The target is a polymerase nucleotidyl transferase domain-containing protein from unclassified Elusimicrobiota, possibly a single domain of it: MSKKEILKTKQIIQKLFLSKNLRLDNIVIYGSSIKKLQNPDSDIDIMVISKDLRNKDIFEKIQLTRGIHRELVRQIKKPIDILYYSDKEWNNNSSLIVNIAKNEGFSLLK

The starting design is a 64-residue minibinder: MDAEEYRRERRRVEKRLAEVEEVAEGGSPEHKRLFRRALRYRDEPDSIWLLDDLLNYIKYRLLQ

Modelled complex:
Amino acid sequence: MSKKEILKTKQIIQKLFLSKNLRLDNIVIYGSSIKKLQNPDSDIDIMVISKDLRNKDIFEKIQLTRGIHRELVRQIKKPIDILYYSDKEWNNNSSLIVNIAKNEGFSLLK
Amino acid sequence: MDAEEYRRERRRVEKRLAEVEEVAEGGSPEHKRLFRRALRYRDEPDSIWLLDDLLNYIKYRLLQ
């Protein structure tokens, strides 16, 4: 991702989380190890962390965050993969994909 | 969003749908229920990115 794409991604997610009255704890760009084996110019993988997603199933999460993925594709003009997790899920290291994001990811908010 | 960008995204999501469907066919009853529920998003043009997000969760949650 270019510096301009990173800044735009951050701005879009911050704006839409604010408009939805959702707290935003982190934005992490990740997945570079898998993409290096395939095609480094393909998809952008994003993980978004919010304490307002505690105790939400995947269907509840996509309803709360609806529209963010579409807006990212519209403005970035590249395929985006995005996942939303709570701070509890992030801190627990409970899944392989969260562990990858923690170990390989780049935070946009720190 | 222009129509070509939408069609490109739809093709990408449909390919991912087929990949996840194959895995779900060999999965548990819970995996199959999650996949069937996600399919409800396939038929609405405004929902393709919601479907893509659901497929991403299913792929990583169910393949681990």
């Amino acid at each position: 991702m270019s510096k301009k794409e990173i800044l735009k991604t951050k701005q879009i997610i911050q704006k839409l989380f604010l408009s939805k009255n959702l707290r935003l704890d982190n934005i992490v760009i990740y997945g570079s190890s898998i993409k290096k084996l395939q095609n480094p110019d393909s998809d952008i993988d994003i993980m978004v962390i919010s304490k307002d997603l505690r105790n939400k199933d995947i269907f509840e999460k996509i309803q709360l965050t609806r529209g963010i993925h579409r807006e990212l594709v519209r403005q970035i003009k590249k395929p985006i993969d995005i996942l939303y997790y709570s701070d509890k899920e992030w801190n627990n290291n409970s899944s392989l994909i969260v562990n990858i994001a923690k170990n390989e990811g780049f935070s946009l908010l720190k | 969003m222009d129509a070509e960008e939408y069609r490109r995204e739809r093709r990408r999501v449909e390919k991912r749908l087929a990949e996840v469907e194959e895995v779900a066919e060999g999965g548990s009853p819970e995996h199959k229920r999650l996949f069937r529920r996600a399919l409800r998003y396939r038929d609405e043009p405004d929902s393709i990115w919601l479907l893509d997000d659901l497929l991403n969760y299913i792929k990583y949650r169910l393949l681990q």

The site combines a hydrophobic helical patch on the target (Ile58, Phe59, Ile62), nearby His69, Arg70 and Val73, and a strand region running from Asp81 to Tyr85. The binder's third helix makes most of the contacts, helped by the other two. All structures and outcomes here are computed, with effects judged by comparing predicted interfaces, and nothing is measured. Each round modifies the baseline, meaning the best design so far, and changes always refer to the binder.

## Round 1: His31 and Leu55

The changes are p.His31Thr in helix 2 and p.Leu55Ala in helix 3, where neither original residue keeps a steady hold on the target. The variant is a far poorer predicted binder, with no reliable placement. Contacts don't explain this, though shrinking Leu55 might weaken the binder's own core.

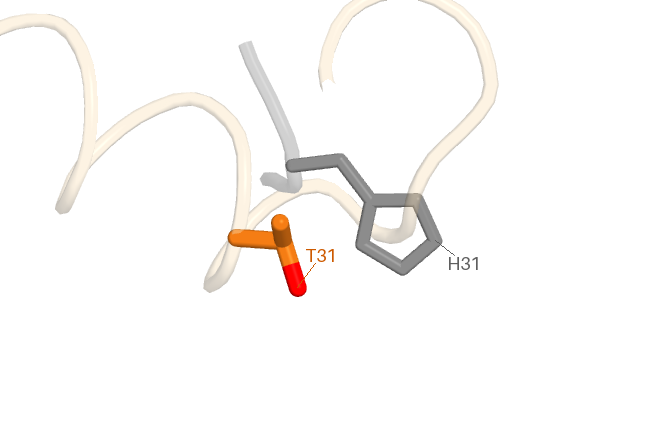
The p.His31Thr site, with the old side chain gray and the new one orange; target residues, blue in close-ups, are too distant to appear. Here and below, any dashes link polar atoms that lie close in one sampled model; only those that persist from model to model count as bonds in the text.

## Round 2: Asp52 and Asn56

In helix 3, p.Asp52Leu replaces an acid touching target His69 and sitting near the like-charged Asp81, while p.Asn56Tyr replaces a residue resting on Leu83. The ranking hardly moves, so the baseline stays.

Leu52 still touches His69. Tyr56 hydrogen-bonds to target Tyr30 and Asp45 and lies along Asp81 to Leu83. Lost contacts at the binder's N-terminus may offset these gains.

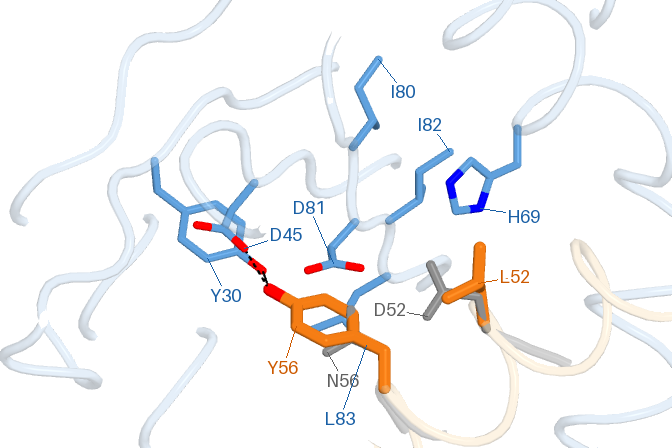
Changes p.Asp52Leu and p.Asn56Tyr near target His69, Asp81 and Leu83.

## Round 3: Leu54 and Tyr57

Leu54 sits against target Ile58, Phe59 and Ile62. Tyr57 touches Ile58, Leu83 and Tyr85 and hydrogen-bonds to the Tyr84 backbone. With p.Leu54Glu and p.Tyr57Ala, the modelled interaction gets much weaker, and no convincing complex emerges. Burying a charge in a greasy patch and removing a ring are both plausible causes.

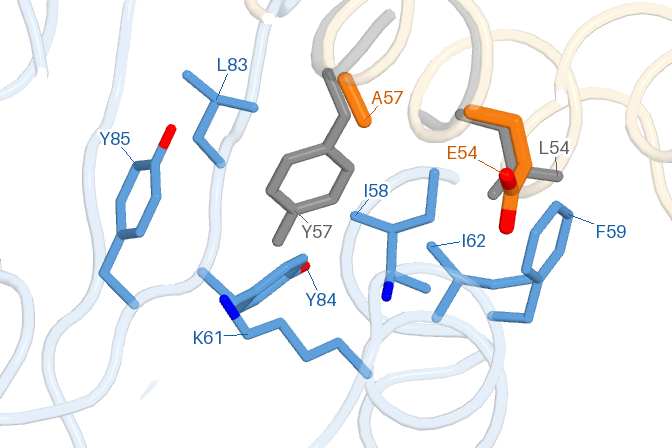
Changes p.Leu54Glu and p.Tyr57Ala, laid onto the earlier pose, near target Ile58, Phe59, Ile62 and Tyr85.

## Round 4: Glu9 and Arg37

Here p.Glu9Tyr alters a helix 1 contact with target Val73, and p.Arg37Tyr a helix 2 contact with Phe59. The pair ranks far lower and leaves the binding mode uncertain. Rigid rings may fit poorly where flexible chains lay, but either change could be responsible.

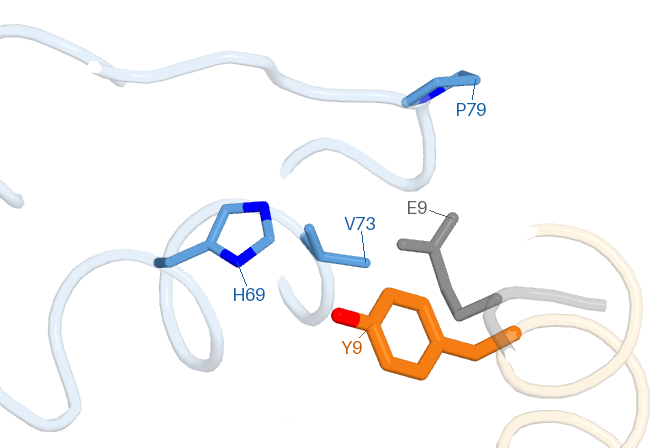
Change p.Glu9Tyr near target His69, Val73 and Pro79.

## Round 5: Arg10 and Leu54

This round combines p.Arg10Met, at a helix 1 position with no steady target contact, and p.Leu54Ile, on the hydrophobic patch. Together they are expected to enhance affinity, and both enter the baseline.

Ile54 keeps Ile58, Phe59 and Ile62 as partners, Met10 stays clear of the target, and binder Tyr57 actually loses its strand contacts. The gain has no obvious source, although isoleucine's branching may suit the patch.

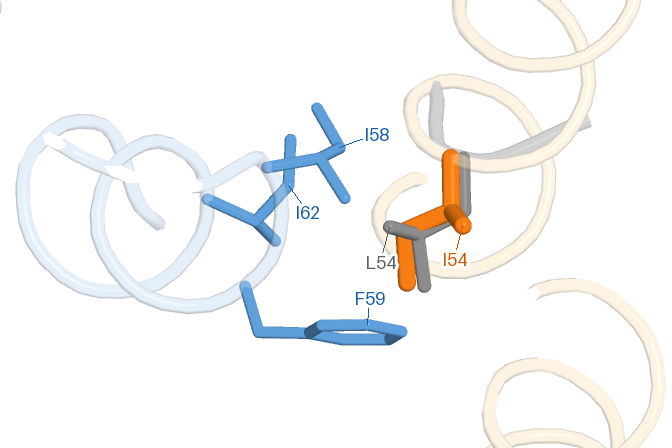
Change p.Leu54Ile beside target Ile58, Phe59 and Ile62.

## Round 6: Arg37 and Asn56

Arg37 lies against target Phe59, while Asn56 touches Leu83 and now hydrogen-bonds to the Ile82 backbone. Introducing p.Arg37Leu and p.Asn56Trp gives a much poorer predicted binder that cannot be placed with confidence.

Both replacements of Arg37 have now accompanied a collapse, suggesting it matters. Tryptophan could also be too bulky at 56, even though tyrosine fits.

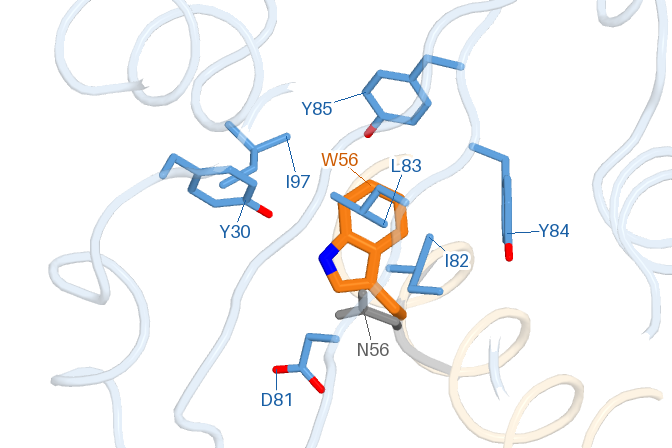
Change p.Asn56Trp, laid onto the earlier pose, near target Asp81, Ile82 and Leu83.

## Round 7: Trp49 and Asp52

Helix 3 receives p.Trp49Tyr and p.Asp52Tyr. Trp49 leans on target His69 and Arg70, and Asp52 touches His69 close to Asp81. The modelled interaction gets stronger, and both changes carry forward.

Tyr49 adds Val73 to its contacts, while Tyr52 keeps His69 and hydrogen-bonds to Asp81. Binder Glu5 and Arg37 gain salt bridges to target Arg70 and Asp57, respectively. Trading repulsion for a hydrogen bond probably helps, since removing the charge with leucine brought no net gain in round 2, but neither test isolates position 52.

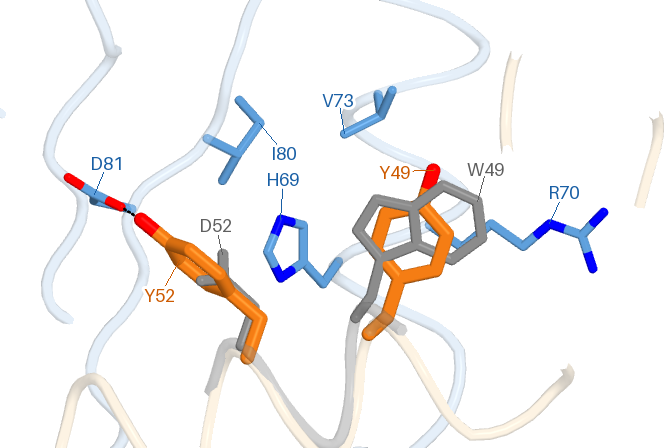
Changes p.Trp49Tyr and p.Asp52Tyr near target His69, Arg70, Val73 and Asp81.

## Round 8: Leu50 and Tyr57

The changes are p.Leu50Glu and p.Tyr57His. Leu50 touches target Ile62 and Arg66, while Tyr57 now meets Ile58 and Tyr85 and hydrogen-bonds to Glu89. This variant ranks higher and becomes the baseline.

Glu50 keeps both neighbours and adds a hydrogen bond to the Gly67 backbone. His57 touches Ile58 and Leu83 through Tyr85, restoring the bond to the Tyr84 backbone. The smaller ring may sit better against the strand, though the credit cannot be divided.

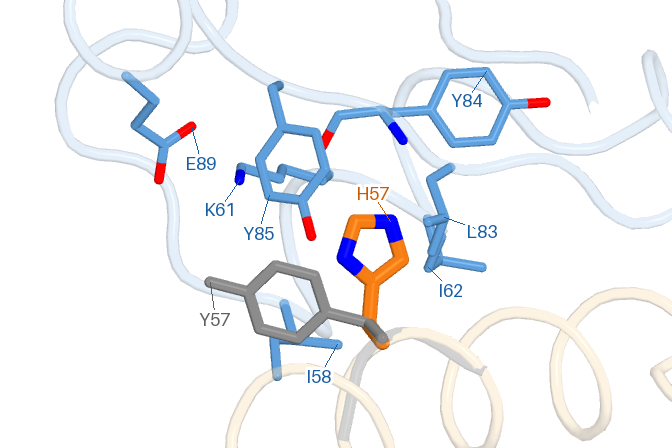
Change p.Tyr57His near target Ile58, Leu83, Tyr84 and Tyr85.

## Round 9: Leu34 and Arg42

In helix 2, p.Leu34Ala trims a residue grazing target Phe59, and p.Arg42Tyr replaces one with no lasting target contact. The pair is expected to reduce affinity and is dropped.

Ala34 still grazes Phe59 and Tyr42 finds no partner, but binder His57 loses target Tyr85. An indirect effect on helix packing is possible.

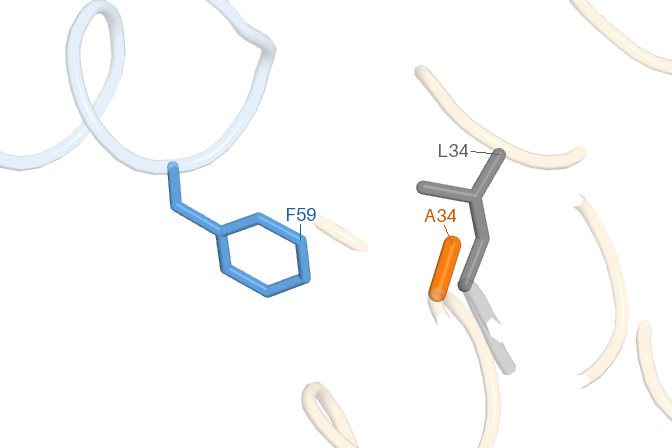
Change p.Leu34Ala beside target Phe59.

## Round 10: Ser47 and Asn56

Loop residue Ser47 has no regular target partner, and Asn56 rests on Leu83. With p.Ser47Tyr and p.Asn56Leu, predicted binding is about level, leaving the baseline in place.

Tyr47 hydrogen-bonds to target Arg66, and Leu56 touches Asp81 and Leu83. Binder His57 and Gln64 lose target Tyr85 and Ser95, respectively, perhaps cancelling the benefit.

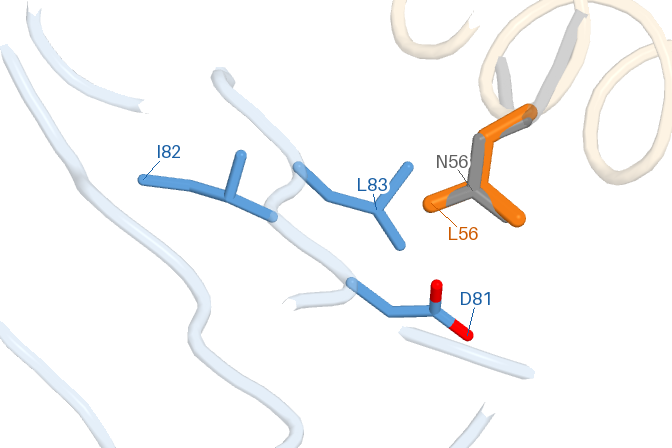
Change p.Asn56Leu along target Asp81, Ile82 and Leu83.

## Round 11: Asp46 and Tyr60

Here p.Asp46Glu lengthens a loop residue that no longer engages the target, and p.Tyr60His alters a helix 3 ring lying on Leu83 and Ile97. The modelled interaction is essentially unchanged, and neither is kept. Glu46 only brushes Arg66, while His60 preserves both contacts, so a smaller ring seems sufficient.

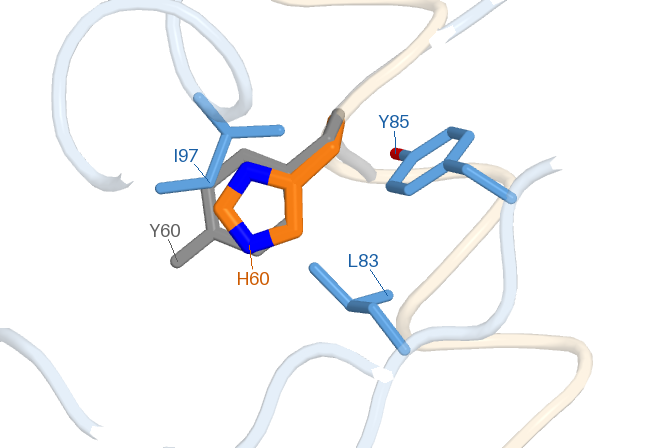
Change p.Tyr60His near target Leu83, Tyr85 and Ile97.

## Round 12: Glu9 and Tyr60

From the same baseline, p.Glu9Ala removes a faint contact with target Val73, and p.Tyr60His again alters the ring on Leu83 and Ile97. The variant ranks about the same and is set aside. Ala9 has no steady contact and His60 behaves as before, suggesting Glu9 now contributes little.

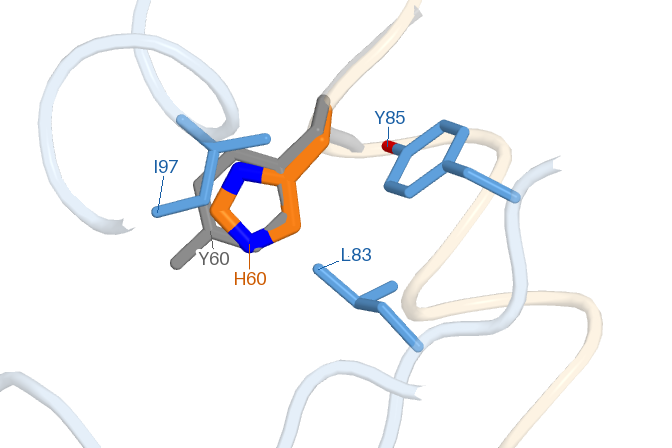
Change p.Tyr60His with target Leu83, Tyr85 and Ile97.

## Round 13: Tyr60 and Arg61

Now p.Tyr60His, over target Leu83 and Ile97, joins p.Arg61Gln, whose arginine lies on Ile58. Expected affinity holds steady, as does the baseline. His60 retains its partners and Gln61 only skims Ile58, so that contact looks secondary.

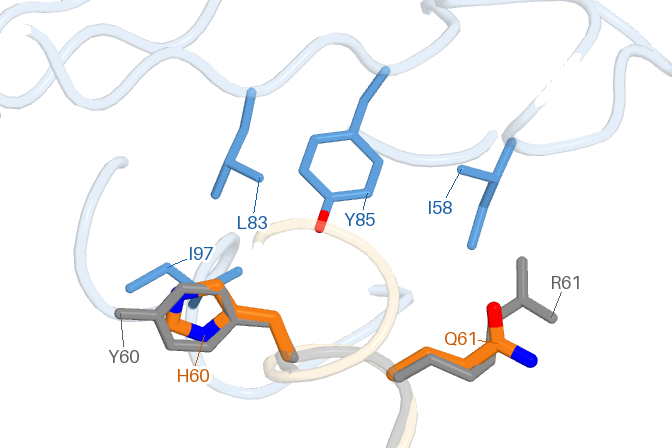
Changes p.Tyr60His and p.Arg61Gln near target Ile58, Leu83 and Ile97.

## Round 14: Arg12 and Glu50

Arg12 in helix 1 forms salt bridges with target Asp43 and Asp81, touches Pro79 and hydrogen-bonds to the Ile80 backbone. Glu50 meets Ile62, Arg66 and Gly67. Making p.Arg12Leu and p.Glu50Gln yields a comparable predicted binder, which is not adopted.

Leu12 merely grazes Asp41 and Pro79, and Gln50 keeps its packing but loses the Gly67 bond. A new salt bridge from binder Lys15 to target Asp41 may compensate.

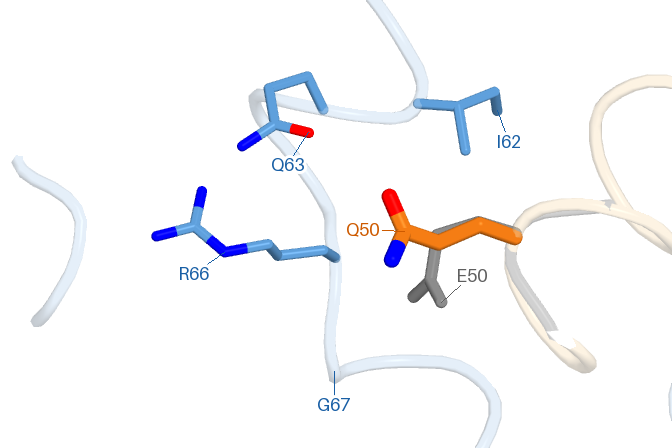
Change p.Glu50Gln near target Ile62, Arg66 and Gly67.

## Round 15: Glu9 and Arg12

This round pairs p.Glu9Ala, at the light Val73 contact, with p.Arg12Gln, at the salt bridges to target Asp43 and Asp81. The ranking is similar, so the baseline stands.

Ala9 loses touch and Gln12 only brushes Pro79. With no replacement bridge appearing, Arg12's network seems dispensable, perhaps because exposed charges are already well solvated.

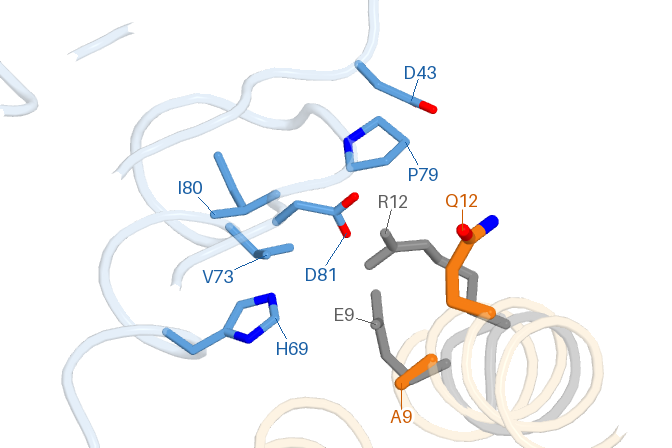
Changes p.Glu9Ala and p.Arg12Gln near target Asp43, Val73, Pro79 and Asp81.

## Round 16: Ala3 and His57

The changes are p.Ala3Pro, away from the target in helix 1, and p.His57Gln, where histidine contacts Ile58 and the strand. The modelled interaction stays about as strong, and neither is retained.

Pro3 finds no partner. Gln57 loses Tyr85 but keeps Ile58, Leu83 and the Tyr84 backbone bond, suggesting a ring is optional here.

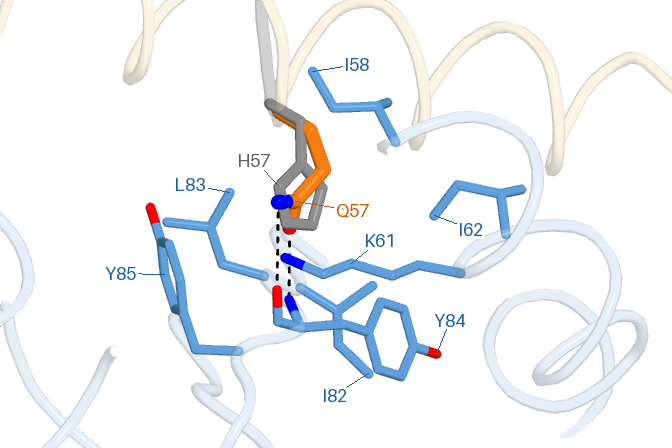
Change p.His57Gln near target Ile58, Leu83, Tyr84 and Tyr85.

## What this target wants

The best design is the round 8 baseline, carrying p.Arg10Met, p.Trp49Tyr, p.Leu50Glu, p.Asp52Tyr, p.Leu54Ile and p.Tyr57His. It is a far better predicted binder than the start, with a confidently modelled interface: MDAEEYRREMRRVEKRLAEVEEVAEGGSPEHKRLFRRALRYRDEPDSIYELYDILNHIKYRLLQ

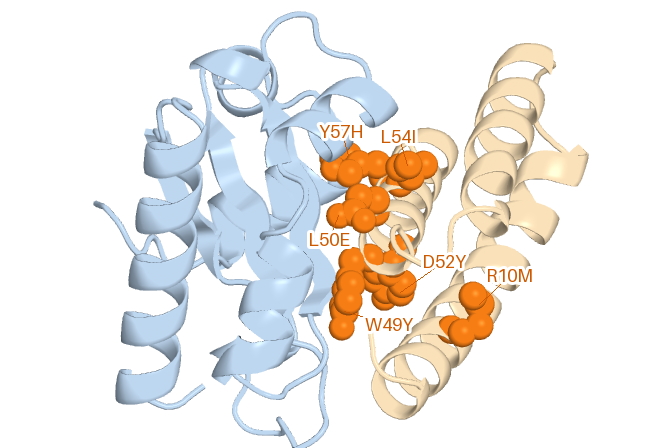
The final complex, with the target pale blue, the binder pale orange and the changed side chains as orange spheres.

The predictions favor an interface carried by helix 3, though paired changes make individual assignments tentative. Binder position 54 suits a branched hydrophobe against target Ile58, Phe59 and Ile62. Tyrosines at 49 and 52 cover His69, the latter also bonding to Asp81. Position 57 takes histidine or glutamine to reach the Tyr84 backbone, 50 takes glutamate or glutamine beside Arg66, and 60 takes tyrosine or histidine over Leu83 and Ile97. Binder Arg12 and Arg61 appear replaceable.

The predictions also favor keeping binder Arg37, which meets target Phe59 and Asp57. They argue for avoiding glutamate at 54 with alanine at 57, and for caution with tyrosine at 9 or tryptophan at 56. Changes at 31 with 55, or 34 with 42, are disfavored too, despite those residues having little direct contact with the target.